# Mutating a nanobody against Aspergillus bis(5'-adenosyl)-triphosphatase

The target is bis(5'-adenosyl)-triphosphatase from Aspergillus.

Target sequence: MSAAVKGAQIYFGPFLVTSQVFHITPLSFALVNLKPILPGHVLVSPRRRVPRVADLTAAETADLFLTVQRVGRMVERVYGASSLNIAVQDGPEAGQSVAHVHTHIIPRKRADLDLSLIPL

Starting nanobody, numbered sequentially rather than by an antibody scheme: QVQLQESGGGLVQAGGSLRLSCAASGTSISDDVMGWYRQAPGKEREFVAAINSGGRTRYADSVKGRFTISRDNAKNTVYLQMNSLKPEDTAVYYCAVLRLGLSGELRPAYWGQGTQVTVSS

Modelled complex:
């Protein structure tokens, strides 16, 4: 008799995001962004709810950035991009809105910017 | 890196017109969002107009209907046609390349040197 697979539940901060996850490693996961800045804007986070980059273990840090590299390569190919923005906002004064380390990956290509992004 | 040089400023009477040019060198700007900003004495720089690579435009409310931004990609140049000028349009006008900021906003990344526009009553 199989037990229910509770290990399939994945949280980003306090939010259940299992349905948004498209890639999992031993220590990290990648998820689609519900509010993408541009098409293909995804996030990569450690599986442990850790608010700051400095609090990652060495194993978590290595797994996280290797996952970033792999996911970045995939989204670049899938979205026909020629470049990526890869960024971490580490802490609330840097713009971190969820207290769980996450790396933004945003595929970029020529002429991809919308004028509505200009603040007035 | 791109270098931007504005020209076409000067002294004009209220109700008059000027056309500003922004010549880019060092790289092509044909795929970029380009903008005009202005800074009046004692004030911060404010947005005036922007144009994307496809020619779509956006204007500040204070200039809408009077100013027209355009581009000529063959000349790597952006223009600002300013009609029905008012004394409150007096400012240094700057051309800029806009890029995506970390918070997802478009913001000036590279600036020109500026050109003075003075509108007398």

No experiments stand behind the structures or binding outcomes here; all are predictions.

## Across the CDR loops

Problem: The nanobody's Asp31 forms a salt bridge with target Arg110, and its Thr57 grazes target Leu115. What verdict would you give Asp31 to Trp plus Thr57 to Phe?

Solution: Neutral; predicted binding is flat, so the starting design remains the baseline. Trp31 lies against Arg110 without the salt bridge, and Phe57 stays peripheral. Contacts gained elsewhere may offset the lost charge pair.

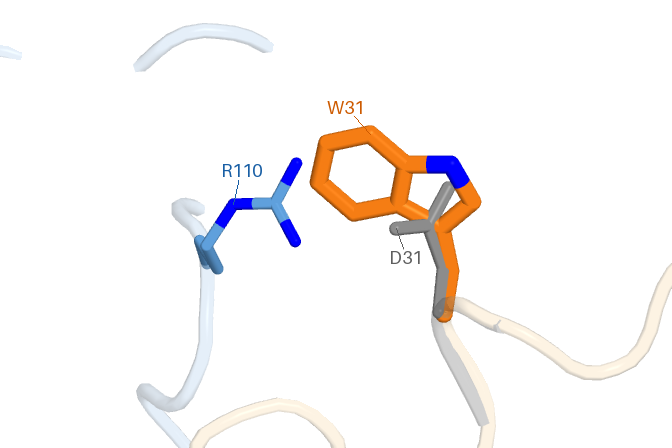
Asp31 to Trp near target Arg110, with the old binder overlaid on the new pose, the old side chain gray, the new one orange and the target blue. Each close-up shows one of several predicted models, with close polar atoms joined by dashes; the text goes by what most predictions agree on, which may be fewer bonds.

Problem: In CDR3, Leu98 rests on target Ile118 and Glu105 on target Pro119. Is Leu98 to Phe with Glu105 to Met a gain-of-affinity pair?

Solution: No, it reduces predicted affinity. Both replacements keep the same partners, so the contacts do not explain the drop.

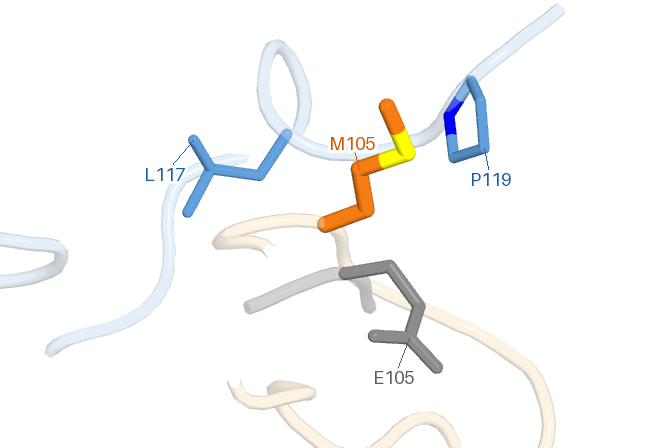
Glu105 to Met beside target Leu117 and Pro119.

Problem: In CDR2, Ile51 brushes target Leu115, while Asn52 sits against it. Could you check whether Ile51 to Gln with Asn52 to Thr gives the target a stronger partner?

Solution: No, a predicted weaker one, with no reliable pose. A polar residue at 51 or a branched one at 52 might unsettle the loop.

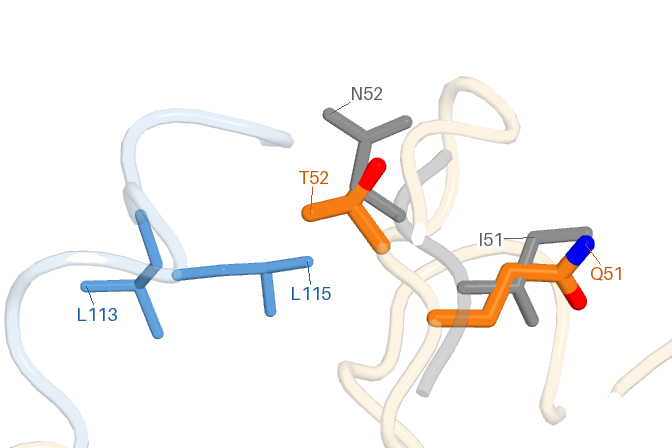
Asn52 to Thr and Ile51 to Gln near target Leu113 and Leu115.

## CDR2's rim and CDR3

Problem: The nanobody's Arg56 only skims target Leu115. Does binding survive Arg56 to Ser intact?

Solution: Yes, predicted binding is intact, and the baseline stays. Serine is equally peripheral, suggesting that arginine's length and charge contribute little.

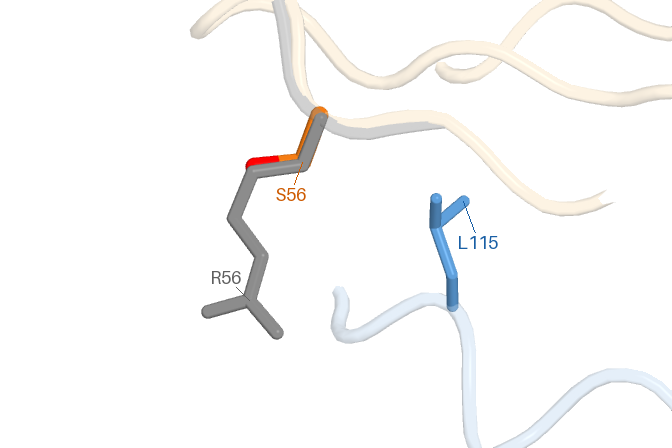
Arg56 to Ser near target Leu115.

Problem: The baseline's Arg56 skims target Leu115, and its Gly101 has no steady partner. Is a mutant with Arg56 to Ser and Gly101 to Thr a stronger binder?

Solution: Yes, it is predicted to be stronger and becomes the baseline. Thr101 just reaches target Ile37, and Ser56 stays peripheral. Leu100 trades target Arg108 for Leu38, Leu102 gains target Gln89 and His104, and Asp31 loses some contact with target Arg110. Since Ser56 alone was neutral, threonine probably makes the difference, perhaps by steadying CDR3.

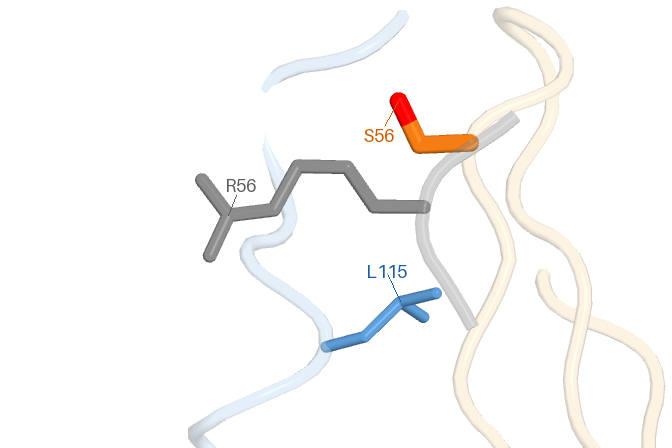
Arg56 to Ser, one of the two mutations, near target Leu115.

Problem: Ser56 borders target Leu115, and Leu98 contacts target Ile118. Statement: Ser56 to Glu with Leu98 to Val would impair recognition. True?

Solution: Not true; predicted recognition stays steady, as does the baseline. Glu56 hardly touches the target. The shorter Val98 loses Ile118 while the nanobody's Ala50 settles against Leu115, so the contact from 98 seems dispensable.

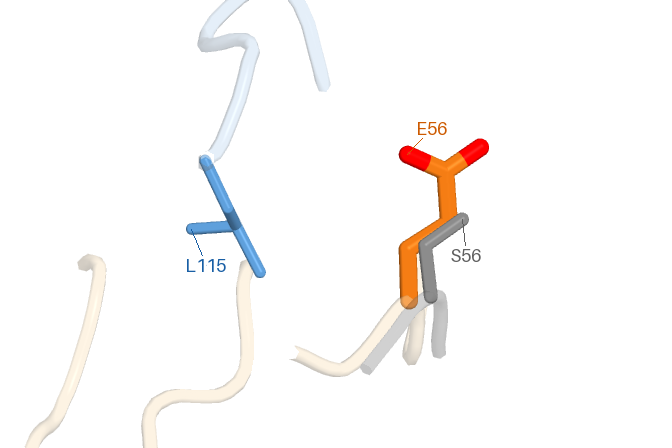
Ser56 to Glu near target Leu115.

## The target's C-terminal stretch and neighbouring loops

Problem: The nanobody's Leu106 nestles among target Leu113, Leu115, Leu117 and Ile118, with a backbone hydrogen bond to Leu117. What is your verdict on Leu106 to Ile?

Solution: Favourable; predicted binding goes up, making this the baseline. Ile106 gives up Leu115 but keeps the rest, and Arg58 now leans on target Ser116. Isoleucine branches close to the backbone, which may favour an extended shape suited to the hydrogen bond.

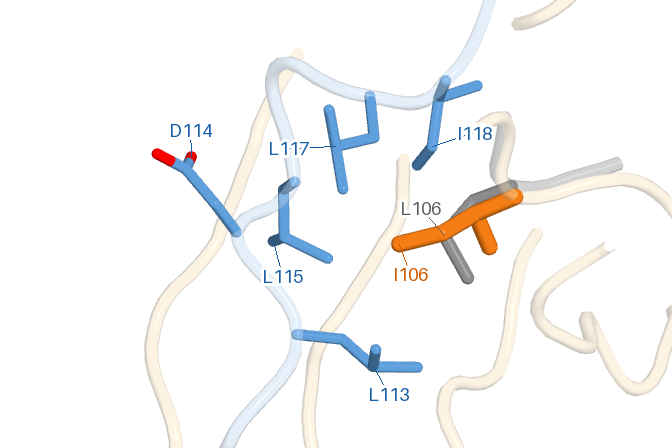
Leu106 to Ile among target Leu113, Asp114, Leu115, Leu117 and Ile118.

Problem: Leu100 covers target Ile37, Leu38 and Leu113, while Ile106 holds target Leu113, Leu117 and Ile118. Is Leu100 to Ser with Ile106 to Leu a gain-of-affinity pair?

Solution: No, predicted affinity falls sharply, and no dependable pose emerges. Earlier designs docked with Leu106, so suspicion falls mainly on Ser100, which is small and polar where the target offers a greasy patch.

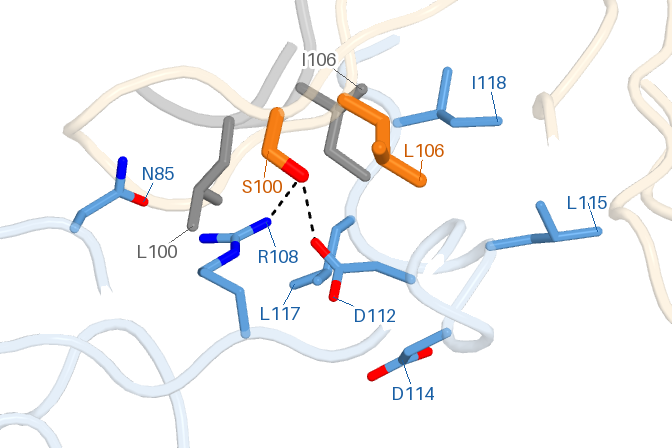
Ile106 to Leu and Leu100 to Ser, with target residues including Arg108, Leu115, Leu117 and Ile118.

Problem: Ala50 lightly touches target Leu115 and Ile118, and Thr57 grazes Leu115. Would Ala50 to Val with Thr57 to Phe give the target a stronger partner?

Solution: No, a far weaker one is predicted. Val50 presses on both residues and Phe57 stays marginal, but Val33 loses target Leu115, Phe47 loses Ile118, and Ser53 loses its hydrogen bond to the backbone of target Ala111. Phe57 appeared in a neutral mutant, so valine may be wedging the surfaces apart.

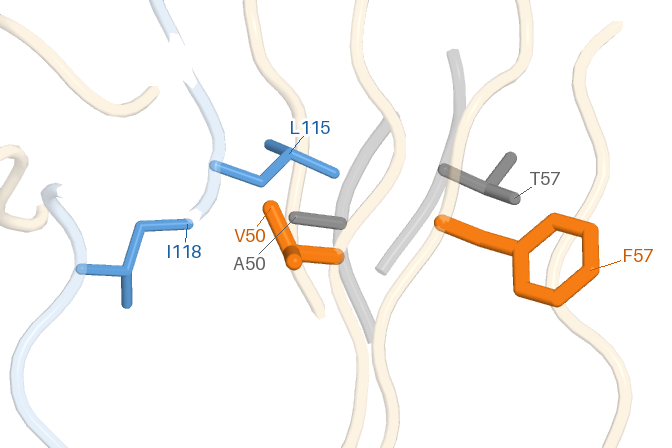
Ala50 to Val and Thr57 to Phe near target Leu115 and Ile118.

Problem: In CDR3, Thr101 brushes target Ile37, and Gly104 brushes Ile37 and Leu117. Does binding survive Thr101 to Val with Gly104 to Ser intact?

Solution: No, predicted binding weakens greatly. Val101 has no steady partner, and Ser104 stays marginal. Ser53 and Arg58 lose hydrogen bonds to the backbones of target Ala111 and Ser116, respectively. Losing either threonine's hydroxyl or glycine's flexibility could reshape the loop.

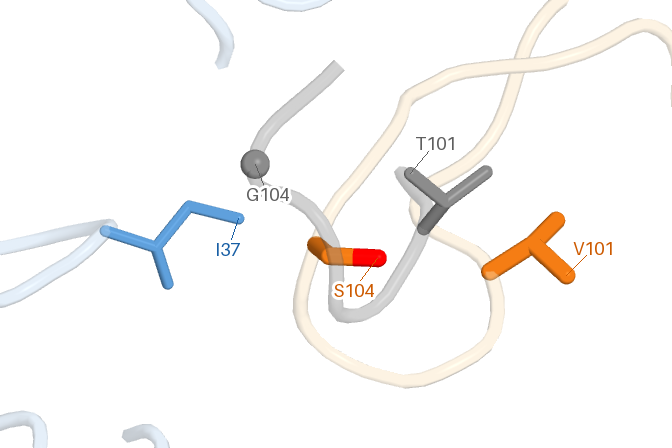
Gly104 to Ser and Thr101 to Val near target Ile37.

Problem: Arg58 hydrogen-bonds to the backbone of target Leu115, Ser116 and Ile118, and lies against Leu115, Ser116 and Leu120. Is the Arg58 to His mutant a stronger binder?

Solution: No, it is predicted to be equivalent, and the baseline stands. His58 keeps Leu115 and Ser116 but none of those hydrogen bonds, and Ile106 loses its backbone bond to target Leu117. Asn52 gains target Ala111, but the contacts hardly explain such tolerance.

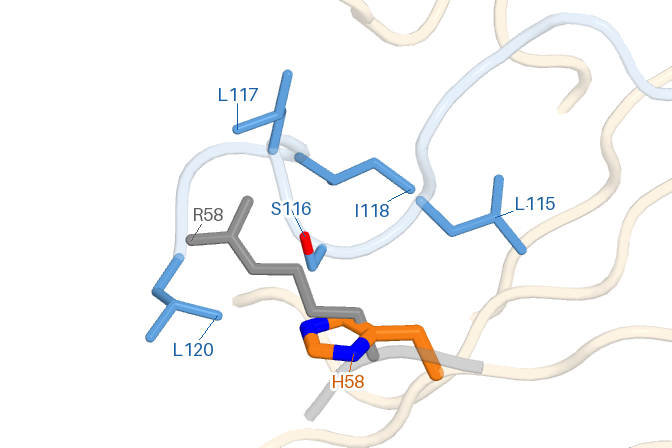
Arg58 to His beside target Leu115 through Ile118 and Leu120.

Problem: Arg58 retains its hydrogen bonds to the target's backbone, and Gly104 skims target Ile37 and Leu117. Statement: Arg58 to Gln with Gly104 to Met would impair recognition. True?

Solution: True, predicted recognition is severely impaired, with no trustworthy pose. Since histidine was tolerated at 58, filling the glycine position is a plausible cause, though glutamine could contribute.

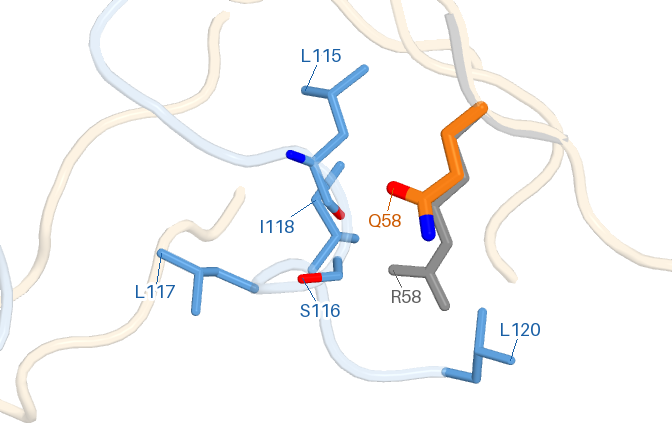
Arg58 to Gln, overlaid on the baseline's pose, beside target Leu115 through Ile118 and Leu120.

## CDR1, CDR2 and the CDR3 tip

Problem: Asp31 pairs with target Arg110, while Gly55 has no steady target contact. What verdict would you give Asp31 to Leu plus Gly55 to Val?

Solution: Favourable; predicted binding rises, and both mutations enter the baseline. Leu31 replaces the salt bridge with packing on Arg110, whose long hydrocarbon stem can suit a nonpolar neighbour. Val55 finds no partner but might influence CDR2's shape. Neither was tested alone, so the credit cannot be assigned.

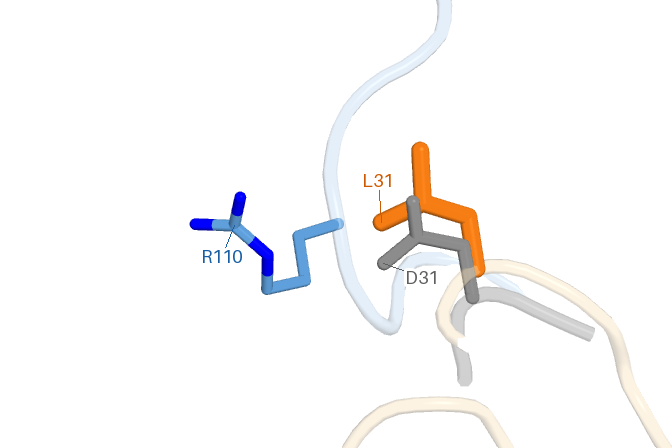
Asp31 to Leu beside target Arg110.

Problem: Ser56 skims target Leu115, and Gly104 skims target Ile37 and Leu117. Is Ser56 to Glu with Gly104 to Trp a gain-of-affinity pair?

Solution: No, it greatly reduces predicted affinity. Glu56 stays peripheral, while Trp104 spreads across the target's Ile37, Asn85, Ala87, His104 and Ile106. Meanwhile Ala50 loses target Leu115, Leu100 loses Leu38, and Ser53 loses its hydrogen bond to Ala111. Glu56 was tolerated earlier, so the bulky ring probably displaces more useful contacts than it makes.

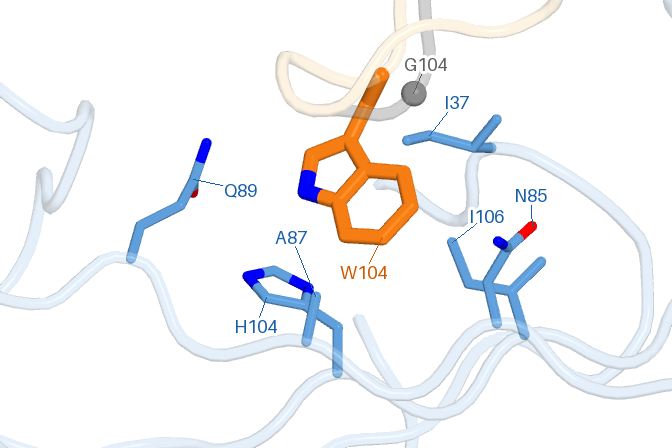
Gly104 to Trp, with the old binder overlaid on the new pose, near the target's Ile37, Asn85, Ala87, Gln89, His104 and Ile106.

Problem: Val33 touches target Leu113 and Leu115, and the nanobody's Ile106 holds target Leu113, Leu117 and Ile118. Could you check whether Val33 to Ile with Ile106 to Leu makes a stronger partner?

Solution: No, the predicted partner is weaker. Ile33 keeps the same neighbours and Leu106 regains Leu115, but Ala50 loses Leu115 and Ser53 loses its bond to target Ala111. The reversal at 106 may be explanation enough, leaving Ile33's effect uncertain.

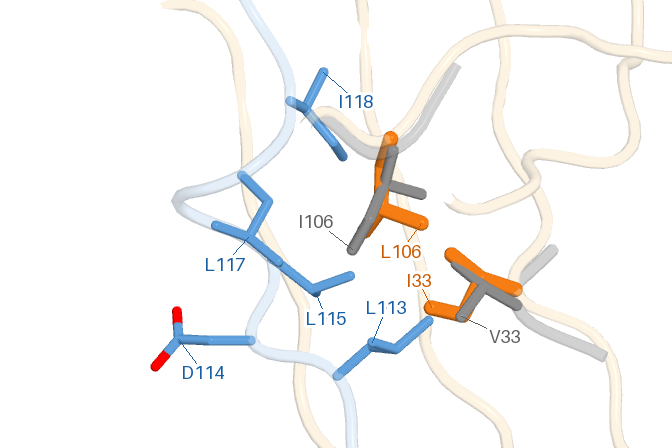
Ile106 to Leu and Val33 to Ile near target Leu113, Asp114, Leu115, Leu117 and Ile118.

Problem: Ile51 brushes target Leu115, and Leu102 rests on target Gln89 and His104. Does binding survive Ile51 to Thr with Leu102 to Arg intact?

Solution: No, predicted binding weakens sharply and the pose shifts. Thr51 stays marginal, and Arg102 finds no steady partner. Asn52 gains a hydrogen bond to the backbone of target Leu113, but Ala50 loses Leu115 and Ser53 its bond to Ala111. Removing the leucine may release CDR3, though a polar residue at 51 also featured in an earlier loss.

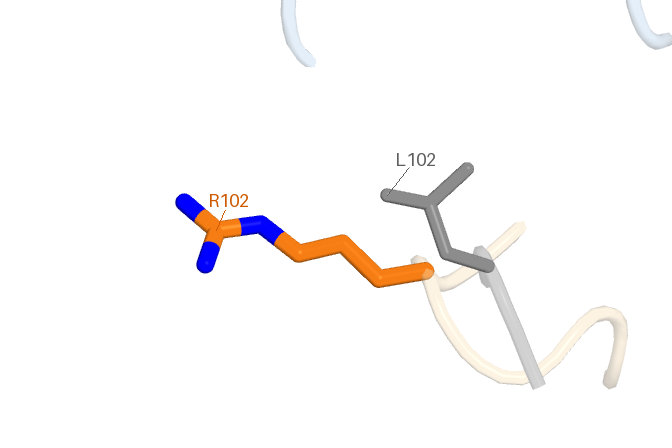
Leu102 to Arg, with the old binder overlaid on the new pose and no target residue close enough to draw.

Problem: The nanobody's Gly104 lightly touches target Ile37 and Leu117. Is the Gly104 to Pro mutant a stronger binder?

Solution: No, it is predicted to be weaker. Pro104 sits against Ile37, but Leu100 loses target Leu38 and Ala50 loses target Leu115. Every mutant replacing this glycine fares worse, suggesting that the loop needs its small size or backbone freedom.

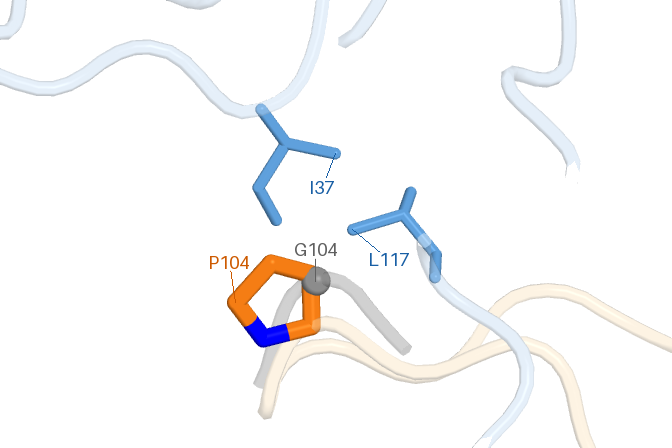
Gly104 to Pro near target Ile37 and Leu117.

## The interface as a whole

The best design carries Asp31 to Leu, Gly55 to Val, Arg56 to Ser, Gly101 to Thr and Leu106 to Ile. It is predicted to bind far better than the start, with moderate confidence in the modelled interface.

Final sequence: QVQLQESGGGLVQAGGSLRLSCAASGTSISLDVMGWYRQAPGKEREFVAAINSGVSTRYADSVKGRFTISRDNAKNTVYLQMNSLKPEDTAVYYCAVLRLTLSGEIRPAYWGQGTQVTVSS

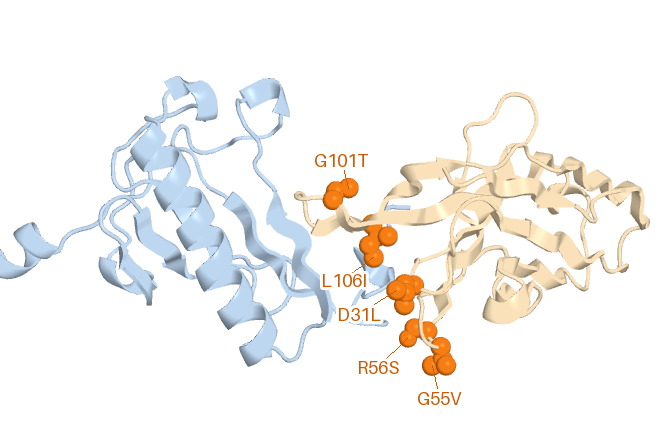
The final complex, with the target pale blue, the binder pale orange and the changed side chains as orange spheres.

The predictions favour a snug, nonpolar fit around the target's Leu113 to Leu120. The nanobody supplies it through Val33, Phe47, a small Ala50 and Ile106, which outperforms leucine and pairs its backbone with target Leu117. Leu100 covers target Ile37, Leu38 and Leu113, while Leu102 meets target Gln89 and His104. Ser53 and Arg58 hydrogen-bond to the target's backbone, although histidine is tolerated at 58.

Around these contacts, the predictions favour Thr101, Gly104, and Leu31 together with Val55, while position 56 accepts varied charge. They argue against replacing Gly104 and, less certainly because the mutations came in pairs, against extra bulk at 50 or polar side chains at 51, 100 and 102. Above all, they discourage adding contacts that dislodge those already in place.